# Substitutions in a nanobody against a cyclophilin TM1367-like protein

Target sequence: MPHPIRITVDKIEIDAQLSDTPAALALWEALPIERTVNTWGHEFYFDIGIRIENSAEASDIVEVGDIAYWPPGSALCIFFGRTPASQGQEIRAASPVTVLGTLIDTPTDKLRRVRTGTSIRIESKDIILRDSF

Starting nanobody (VHH) sequence: QVQLVESGGGLVQAGGSLRLSCAASGFTVSREDIHWYRQAPGKEREWVAAIGGGDGNTHYADSVKGRFTISRDNAKNTVYLQMNSLKPEDTAVYYCNVAMDISPTEWENYWGQGTQVTVSA

In silico complex, binder last:
């Protein structure tokens, strides 16, 4: 069963869900997380202090709205457009990442305006789910 | 005007060392993420290493970890890639890269011209 989460960055609230994979569960069990973002093209990334092994399905090609783990920086990445590693219209991480989940609806125009150093909070929506499902 | 100029490449025997330099102008290297990439003939460009703006955190591709070291000299506005224990598979053109915001919503890539590294068996 997917795990619903809420991401808040620069007053922007974004609903997302994490998959059921062991890598995604490692992030889920560490929530809530509060950090500041770094930007790299149209991507946020930040160290989450958790070591997660890349899956056999790791790839450097991702899609808009992907939430992924980047091992070199122990980083969580959120993609909303092209990065400096992209060629053409592709969305590409610097090196292979493991996708952990996806944003439900990606507010790309708003996210592009967010600057490095902006606070980001990621938290589970389990409390909300007990009343709605 | 943002510019990056790589230097320090050359021919070296396997097991040898080289130090690449990336001299920057038009921006302050300590405030930006600086990346090294490499591209061998007939292959896709491959990410090698990065040094972050601010506190200077460094990251490496698995293929070079333990052998390569990225560093910077803020007084010279220059980033270095120290390459030790070189292997023939390290043969490539090496590029440094920075992405700079050009508006509140847009960014632009800047690349150097590259420097050739050739590692003979």
């Amino acid at each position: 069963m997917p795990h619903p989460i809420r991401i808040t960055v620069d007053k922007i609230e974004i609903d997302a869900q994490l998959s059921d994979t062991p890598a995604a569960l490692a992030l889920w069990e560490a929530l809530p997380i509060e950090r500041t973002v770094n930007t790299w093209g149209h991507e946020f990334y930040f160290d989450i202090g958790i070591r997660i092994e890349n899956s056999a399905e790791a790839s450097d090609i991702v899609e808009v709205g992907d939430i992924a783990y980047w091992p070199p920086g122990s980083a969580l990445c959120i993609f909303f457009g092209r990065t400096p590693a992209s060629q053409g219209q592709e969305i590409r991480a610097a090196s292979p990442v493991t996708v952990l989940g996806t944003l439900i609806d990606t507010p790309t125009d708003k996210l592009r305006r967010v600057r490095t150093g902006t606070s980001i909070r990621i938290e589970s929506k389990d409390i909300i789910l007990r009343d709605s499902f | 005007q943002v510019q990056l100029v790589e230097s320090g490449g050359g021919l070296v025997q396997a097991g040898g060392s080289l130090r690449l330099s990336c001299a920057a102008s038009g921006f302050t290297v300590s405030r930006e993420d600086i990346h090294w990439y490499r591209q061998a003939p007939g292959k896709e460009r491959e990410w090698v290493a990065a040094i972050g703006g601010g506190d200077g955190n460094t990251h490496y591709a698995d293929s070079v970890k333990g052998r390569f070291t990225i560093s910077r000299d803020n007084a010279k506005n220059t980033v270095y890639l120290q390459m030790n224990s070189l292997k023939p598979e390290d043969t490539a053109v090496y590029y440094c890269n920075v992405a700079m915001d050009i508006s509140p919503t847009e960014w632009e890539n800047y690349w150097g011209q590259g420097t050739q590294v050739t590692v003979s068996a």

The target is a bacterial cyclophilin TM1367-like domain-containing protein, or possibly one domain of it. At the starting site, the binder's CDR1 meets target Trp40 and Tyr45, while its framework and CDR2 cover target Trp70 and Pro72. CDR3 runs along the target's Gly41–His42 and Arg82–Pro84 loops to the helix bearing Arg112 and Arg113.

Every structure and outcome here is a prediction, with no binding measurements behind it. Numbering is sequential along each chain and follows no antibody scheme. All substitutions are in the binder, each made on the best design so far, called the working design.

## Pro104Ile + Thr105Val + Glu106Met + Asn109Gly

Problem: What happens when CDR3 takes three hydrophobic side chains and a glycine?

Solution: Computed binding goes down, so the start remains the working design. Ile104 gains a backbone hydrogen bond to target Arg115, but Met106 gives up the salt bridge to target Arg112, and Gly109 loses hold of target Pro84. The losses may outweigh the gain.

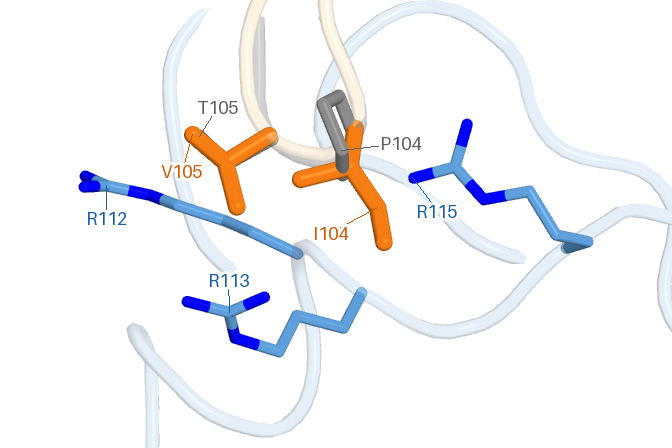
Thr105Val and Pro104Ile, with old side chains gray and new ones orange, beside target Arg112, Arg113 and Arg115 in blue. Only one of the repeated predictions is pictured each time, with dashes for its possible hydrogen bonds; some don't hold up in repeat predictions, and the text doesn't count them.

## Asn97Lys + Pro104Gln + Trp107Tyr + Asn109Gln

Problem: How does CDR3 fare with a lysine, two glutamines and a smaller aromatic ring?

Solution: The set is predicted to be very harmful and is dropped. Binder Trp107 had rested against target Gly41, His42 and Arg82–Pro84. Disturbing it is a plausible cause, but the variant cannot be placed reliably, leaving its contacts unknown.

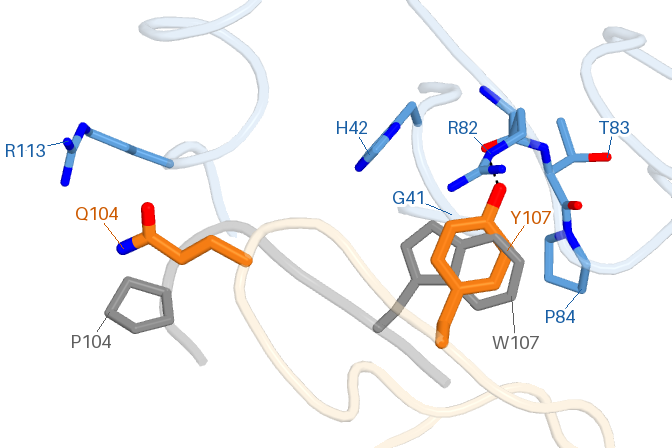
Trp107Tyr and Pro104Gln with target Gly41, His42, Arg82–Pro84 and Arg113.

## Ala99Gly

Problem: Binder Ala99 leans on target Pro84. What does removing its methyl group do?

Solution: Computed binding goes up, and Gly99 enters the working design. It only grazes target Pro84, but binder Asp33 now packs against target Trp40. Glycine's small size or flexibility may let neighbouring residues settle closer.

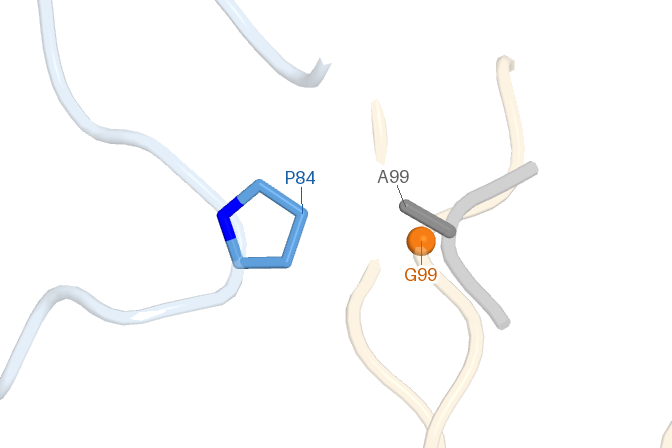
Ala99Gly beside target Pro84.

## Pro104Leu + Thr105Ile

Problem: How do larger hydrophobic side chains fare beside the target's arginines?

Solution: The pair is predicted to be harmless, but offers no advance and is not kept. Leu104 adds packing with target Arg113 and a backbone hydrogen bond to Arg115, while Ile105 reproduces threonine's contacts. Added contacts need not improve a design.

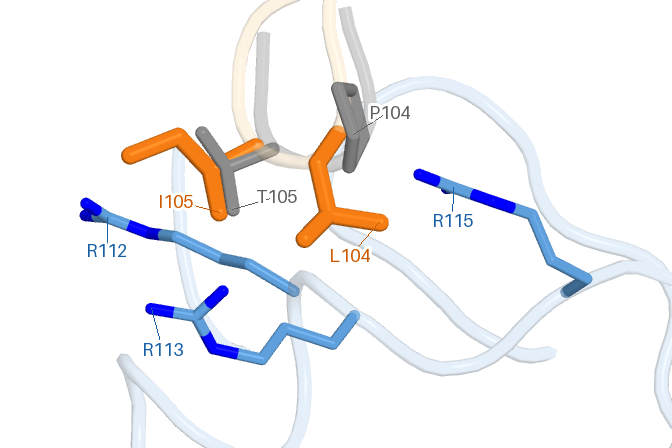
Thr105Ile and Pro104Leu beside target Arg112, Arg113 and Arg115.

## Glu106Asp + Trp107Arg

Problem: What follows from shortening a CDR3 acid and making its aromatic neighbour positive?

Solution: Computed binding goes down sharply, and the working design stands. Glu106 was only brushing the target, whereas Trp107 packed against two target loops and hydrogen-bonded to the Arg82 backbone. No dependable pose emerges, though arginine seems a poor substitute on an already arginine-rich surface.

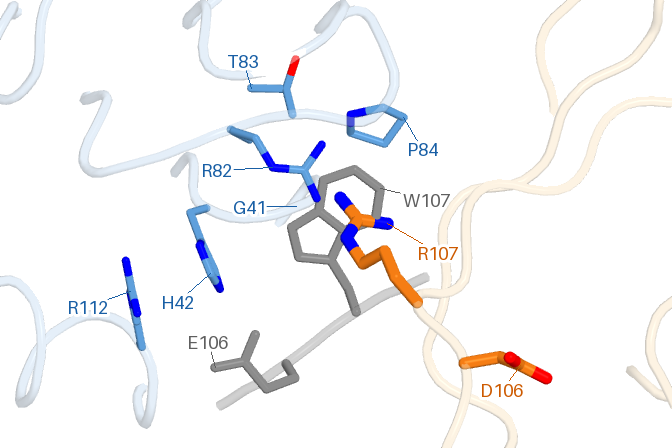
Trp107Arg and Glu106Asp, laid onto the earlier design's pose, with target Gly41, His42, Arg82–Pro84 and Arg112.

## His35Trp + Trp107His

Problem: What if a CDR1 histidine and a CDR3 tryptophan trade places?

Solution: The swap is predicted to be severely harmful and is discarded. Binder His35 had both packed against and hydrogen-bonded to target Trp40. Tryptophan might crowd that spot while histidine underfills position 107, but the modelled complex is too uncertain to tell.

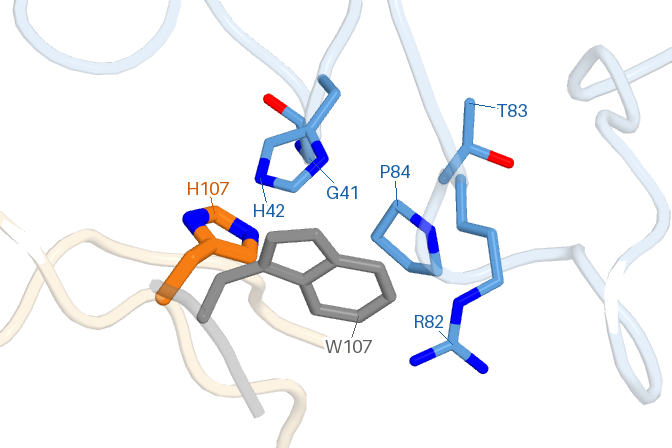
Trp107His with target Gly41, His42 and Arg82–Pro84.

## Asp33Ser + Met100Ala

Problem: What comes of trimming one side chain each in CDR1 and CDR3?

Solution: Computed binding goes down, and neither is retained. Ser33 keeps contact with target Trp40 and Tyr45 and adds a hydrogen bond to the Thr39 backbone. Position 100 has no lasting contact either way. CDR2 gains bonds to target Asn38 and Thr116, while binder His59 loses its bond to target Pro72. These contacts do not readily explain the decline.

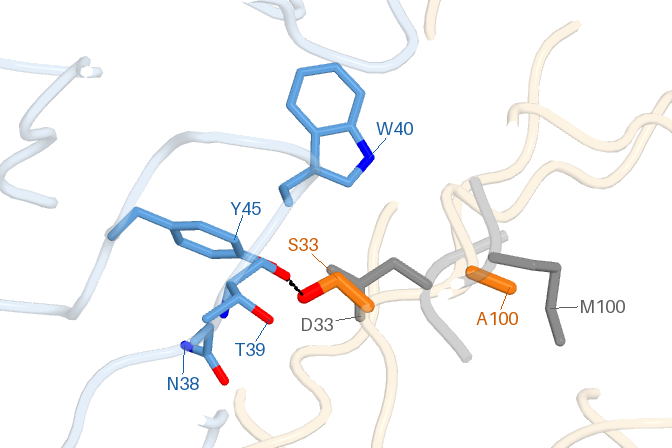
Asp33Ser and Met100Ala with target Asn38, Thr39, Trp40 and Tyr45.

## Asp33Ala + Gly99Tyr

Problem: How does the binder respond when position 33 shrinks and position 99 grows?

Solution: The combination is predicted to be very harmful, leaving the working design unchanged. Alanine cannot make Asp33's side-chain hydrogen bond to target Tyr45, and tyrosine adds bulk near target Pro84. Without a trustworthy pose, either remains a possible cause.

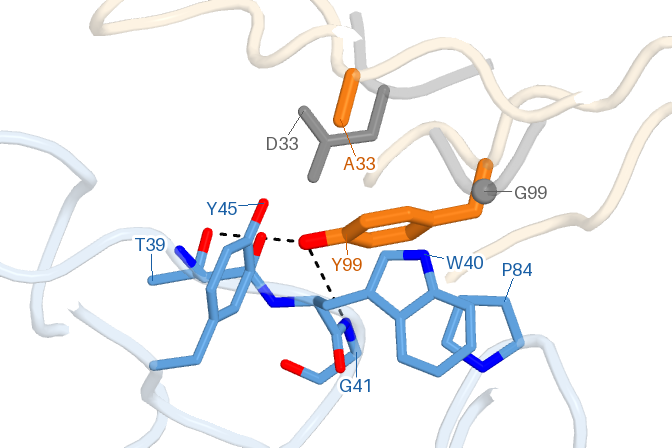
Gly99Tyr and Asp33Ala with target Thr39–Gly41, Tyr45 and Pro84.

## Gly99Asn + Glu106Asp

Problem: What about a modest polar side chain at 99 and a shorter acid at 106?

Solution: Computed binding goes down steeply, so both are dropped. Asn99 hydrogen-bonds to the target's Gly41 backbone and touches Pro84, but binder Asp33 no longer packs against target Trp40. Asp106 loses glutamate's faint contacts. Filling the space at 99 may disturb the surrounding fit.

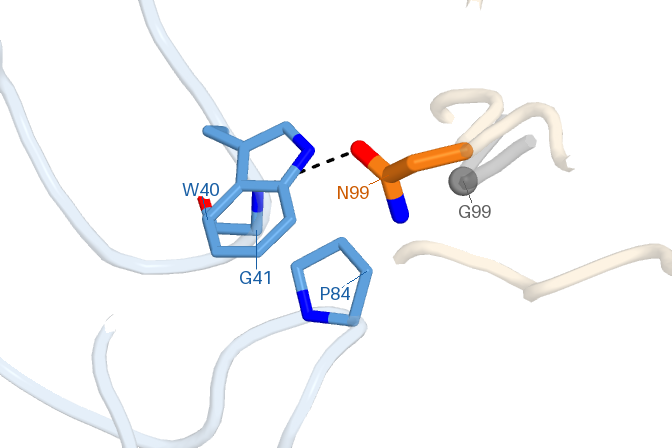
Gly99Asn with target Trp40, Gly41 and Pro84.

## Asp101Tyr + Pro104Asp + Thr105Glu + Trp107Phe

Problem: What do a tyrosine, two acids and a phenylalanine do for CDR3?

Solution: They are predicted to be helpful, and all four join the working design. Unlike Asp101, Tyr101 engages the target, hydrogen-bonding to Thr39 and the Gly41 backbone. Asp104 and Glu105 form salt bridges with target Arg115 and Arg113, respectively, although Glu105 also lies near the target's negative Asp109. Phe107 preserves tryptophan's packing, and binder Tyr37, Asn97 and Asn109 gain bonds to the target backbone. Charge pairing may contribute, but no single substitution can take the credit.

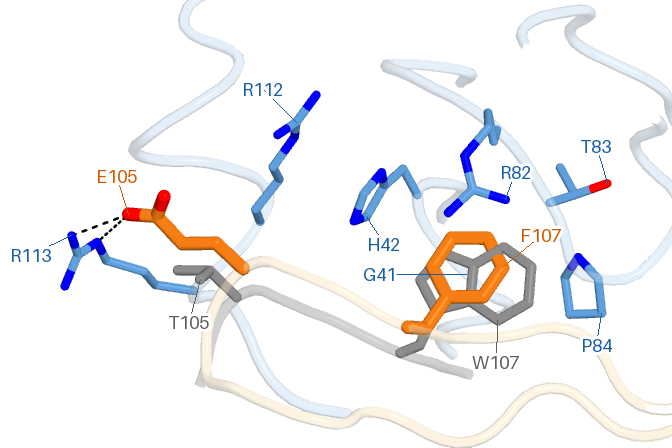
Trp107Phe and Thr105Glu with target Gly41, His42, Arg82–Pro84, Arg112 and Arg113.

## Gly99Tyr

Problem: What does tyrosine at 99 do on its own?

Solution: Computed binding goes down a long way, and glycine stays. Tyr99 packs against target Trp40 and Pro84 and bonds to the Thr39 backbone. However, binder Asp33, Tyr37 and His59 lose contacts with target Trp40, Ala94 and Pro72, respectively. The ring seems to gain local contacts at the expense of the wider fit.

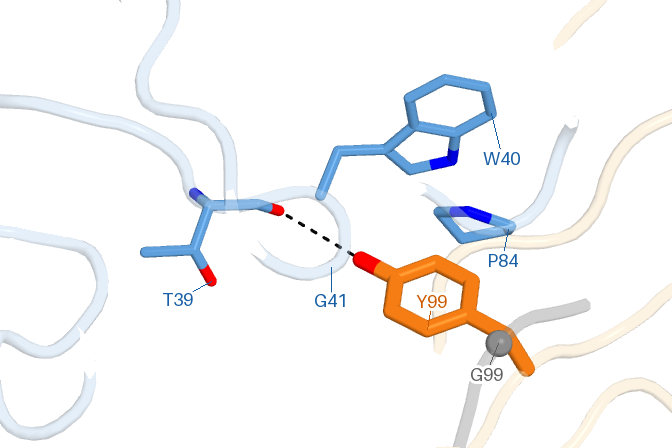
Gly99Tyr with target Thr39, Trp40, Gly41 and Pro84.

## Glu105Phe

Problem: What happens when an aromatic ring replaces the acid facing the target helix?

Solution: Computed binding holds about level, and Glu105 remains. Phe105 loses the salt bridge to target Arg113, but packs against Asp109 without charge repulsion and adds a backbone bond to Arg112. These effects may cancel.

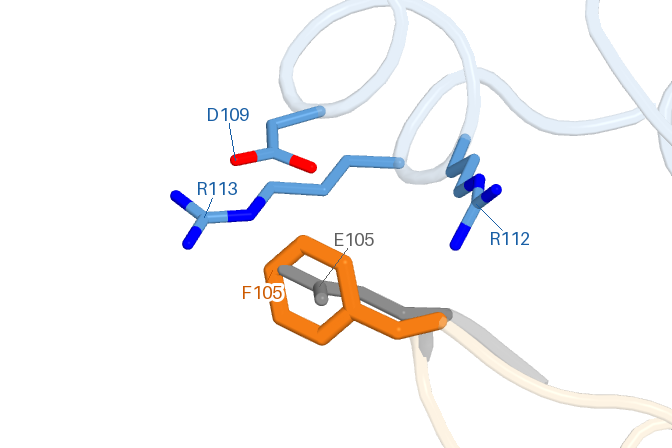
Glu105Phe beside target Asp109, Arg112 and Arg113.

## Phe107Asp + Asn109Val

Problem: How does CDR3 fare with an acid at 107 and a branched hydrophobic residue at 109?

Solution: This pair is predicted to be highly harmful and is set aside. Asp107 keeps none of the ring's steady contacts, and Val109 touches target Pro84 without asparagine's hydrogen bonds. The binder shifts, and its Tyr37 and Tyr101 lose hydrogen bonds too. Losing the ring probably loosens an anchor, though that substitution is not isolated.

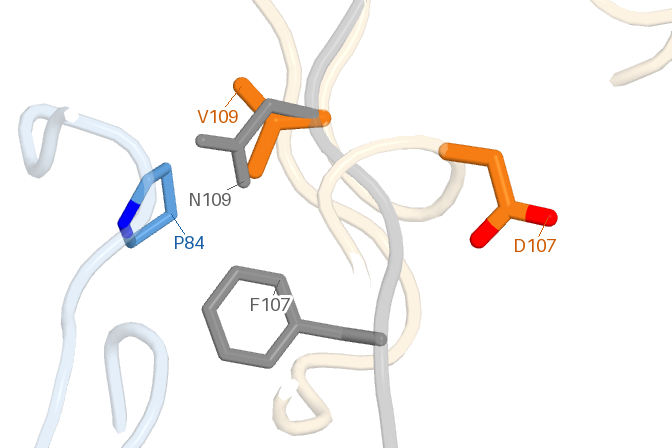
Phe107Asp and Asn109Val near target Pro84, with the old binder laid onto the new pose.

## Gly52Val + Asn109Ala

Problem: What results from adding bulk in CDR2 while trimming position 109?

Solution: Computed binding goes up, and the working design takes both. Val52 lightly brushes target Asn38 and Tyr45, where glycine had no lasting contact. Ala109 still rests on target Pro84 but gives up the hydrogen bonds to that loop. Binder Tyr101 trades target Gly41 for Arg115, while binder Asp104 loses its salt bridge to that arginine. The contacts offer no clear reason for the gain.

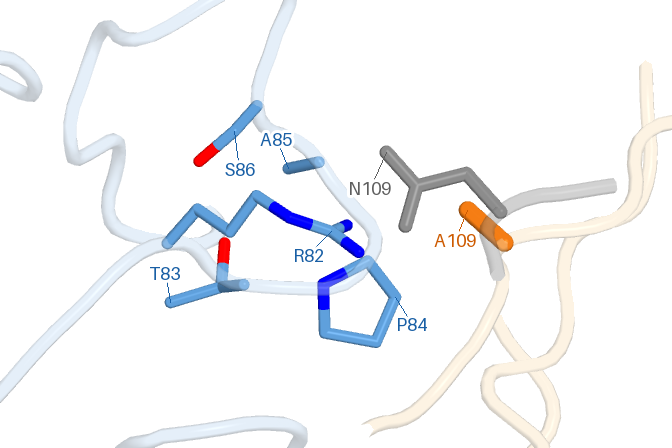
Asn109Ala beside target Arg82–Ser86.

## Glu105Asp

Problem: Does the length of the acid at 105 matter?

Solution: Shortening it is predicted to be harmless, with no gain, so Glu105 stays. Asp105 keeps the backbone bond to target His42, the helix packing and the salt bridge to Arg113. It avoids the close approach to target Asp109, without evident benefit.

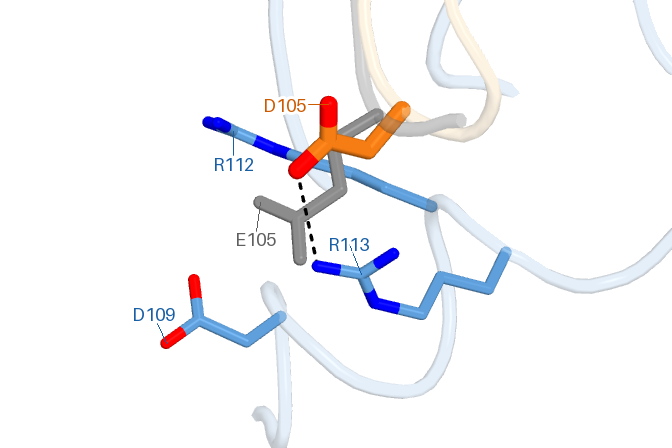
Glu105Asp beside target Asp109, Arg112 and Arg113.

## Phe107Trp

Problem: What does restoring tryptophan at 107 do?

Solution: Computed binding is essentially unchanged, and Phe107 is retained. Both rings cover target Gly41, His42 and Arg82–Pro84, although a backbone bond to Arg82 disappears with tryptophan. The shared packing appears to be what counts.

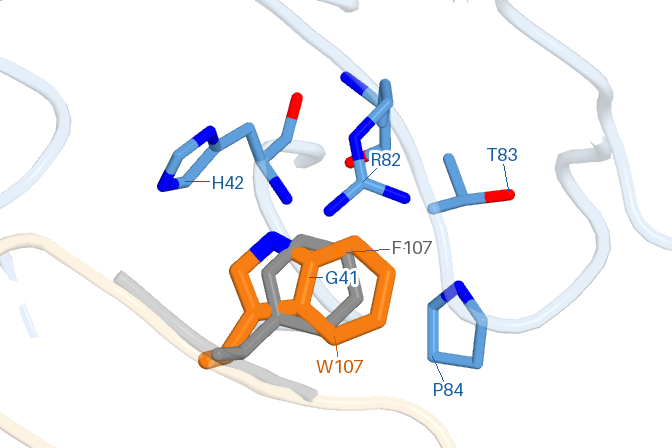
Phe107Trp with target Gly41, His42 and Arg82–Pro84.

## Asp33Lys + Asn97Glu + Tyr101Phe + Ser103Pro

Problem: What is the joint effect of a charge reversal, a new acid, a phenylalanine and a proline?

Solution: Computed binding goes down heavily, and none is carried forward. Lys33 holds target Tyr45 but leaves Trp40. Glu97 and Phe101 lose the hydrogen bonds to target Pro84 and Thr39, respectively, and Pro103 loses a faint contact with target Arg115. Binder Tyr37 and Asp104 also lose bonds, so the damage may be cumulative.

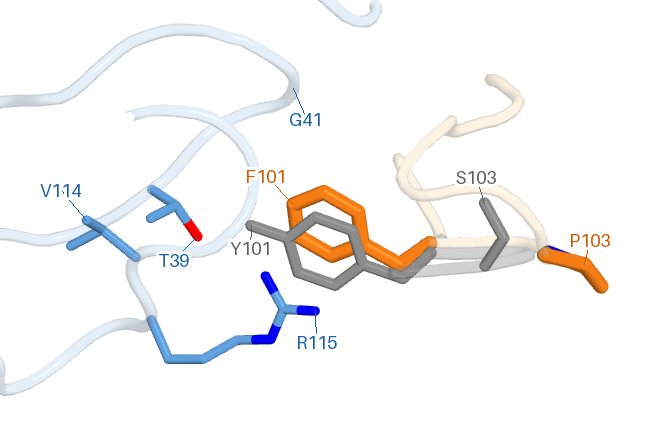
Tyr101Phe and Ser103Pro with target Thr39, Gly41, Val114 and Arg115.

## What this target wants from a binder

The best design overall carries Gly52Val + Ala99Gly + Asp101Tyr + Pro104Asp + Thr105Glu + Trp107Phe + Asn109Ala. Its computed binding is far above the start's, and its interface is confidently modelled.

Final sequence: QVQLVESGGGLVQAGGSLRLSCAASGFTVSREDIHWYRQAPGKEREWVAAIVGGDGNTHYADSVKGRFTISRDNAKNTVYLQMNSLKPEDTAVYYCNVGMYISDEEFEAYWGQGTQVTVSA

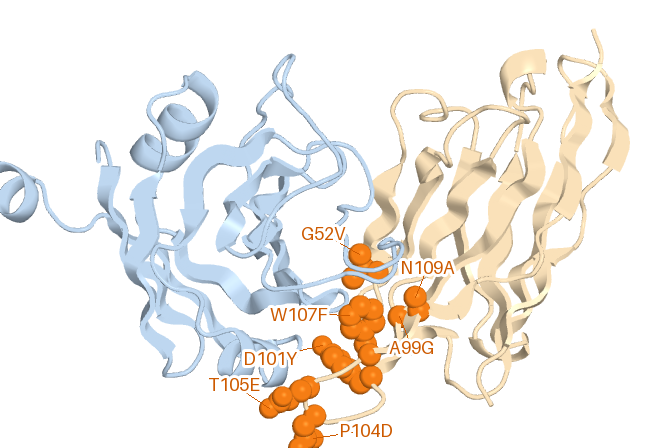
The whole final complex, with the target pale blue, the binder pale orange and side chains that differ from the start as orange spheres.

The predictions favor phenylalanine or tryptophan at binder position 107, against the target's Gly41–His42 and Arg82–Pro84 loops, and glycine at binder position 99. Alanine suffices at 109, at least alongside Val52. Binder Tyr101 and Asn97 supply hydrogen bonds to target Thr39 and Pro84. Acids at binder positions 104–106 pair with target Arg112 and Arg113, though 105 is tolerant, perhaps because its bond to target His42 uses the backbone.

The favored design also keeps binder Asp33 and His35 against target Trp40, with Asp33 bonding to target Tyr45. The rings of binder Trp47 and His59 cover target Trp70 and Pro72, although no substitutions test them.

The predictions argue most directly against bulk at 99. They also disfavor designs with tyrosine, histidine or a charged residue at 107, or with Asp33 replaced, although those substitutions always come with others. Overall, they favor preserving the fit of the whole interface over adding contacts at one spot.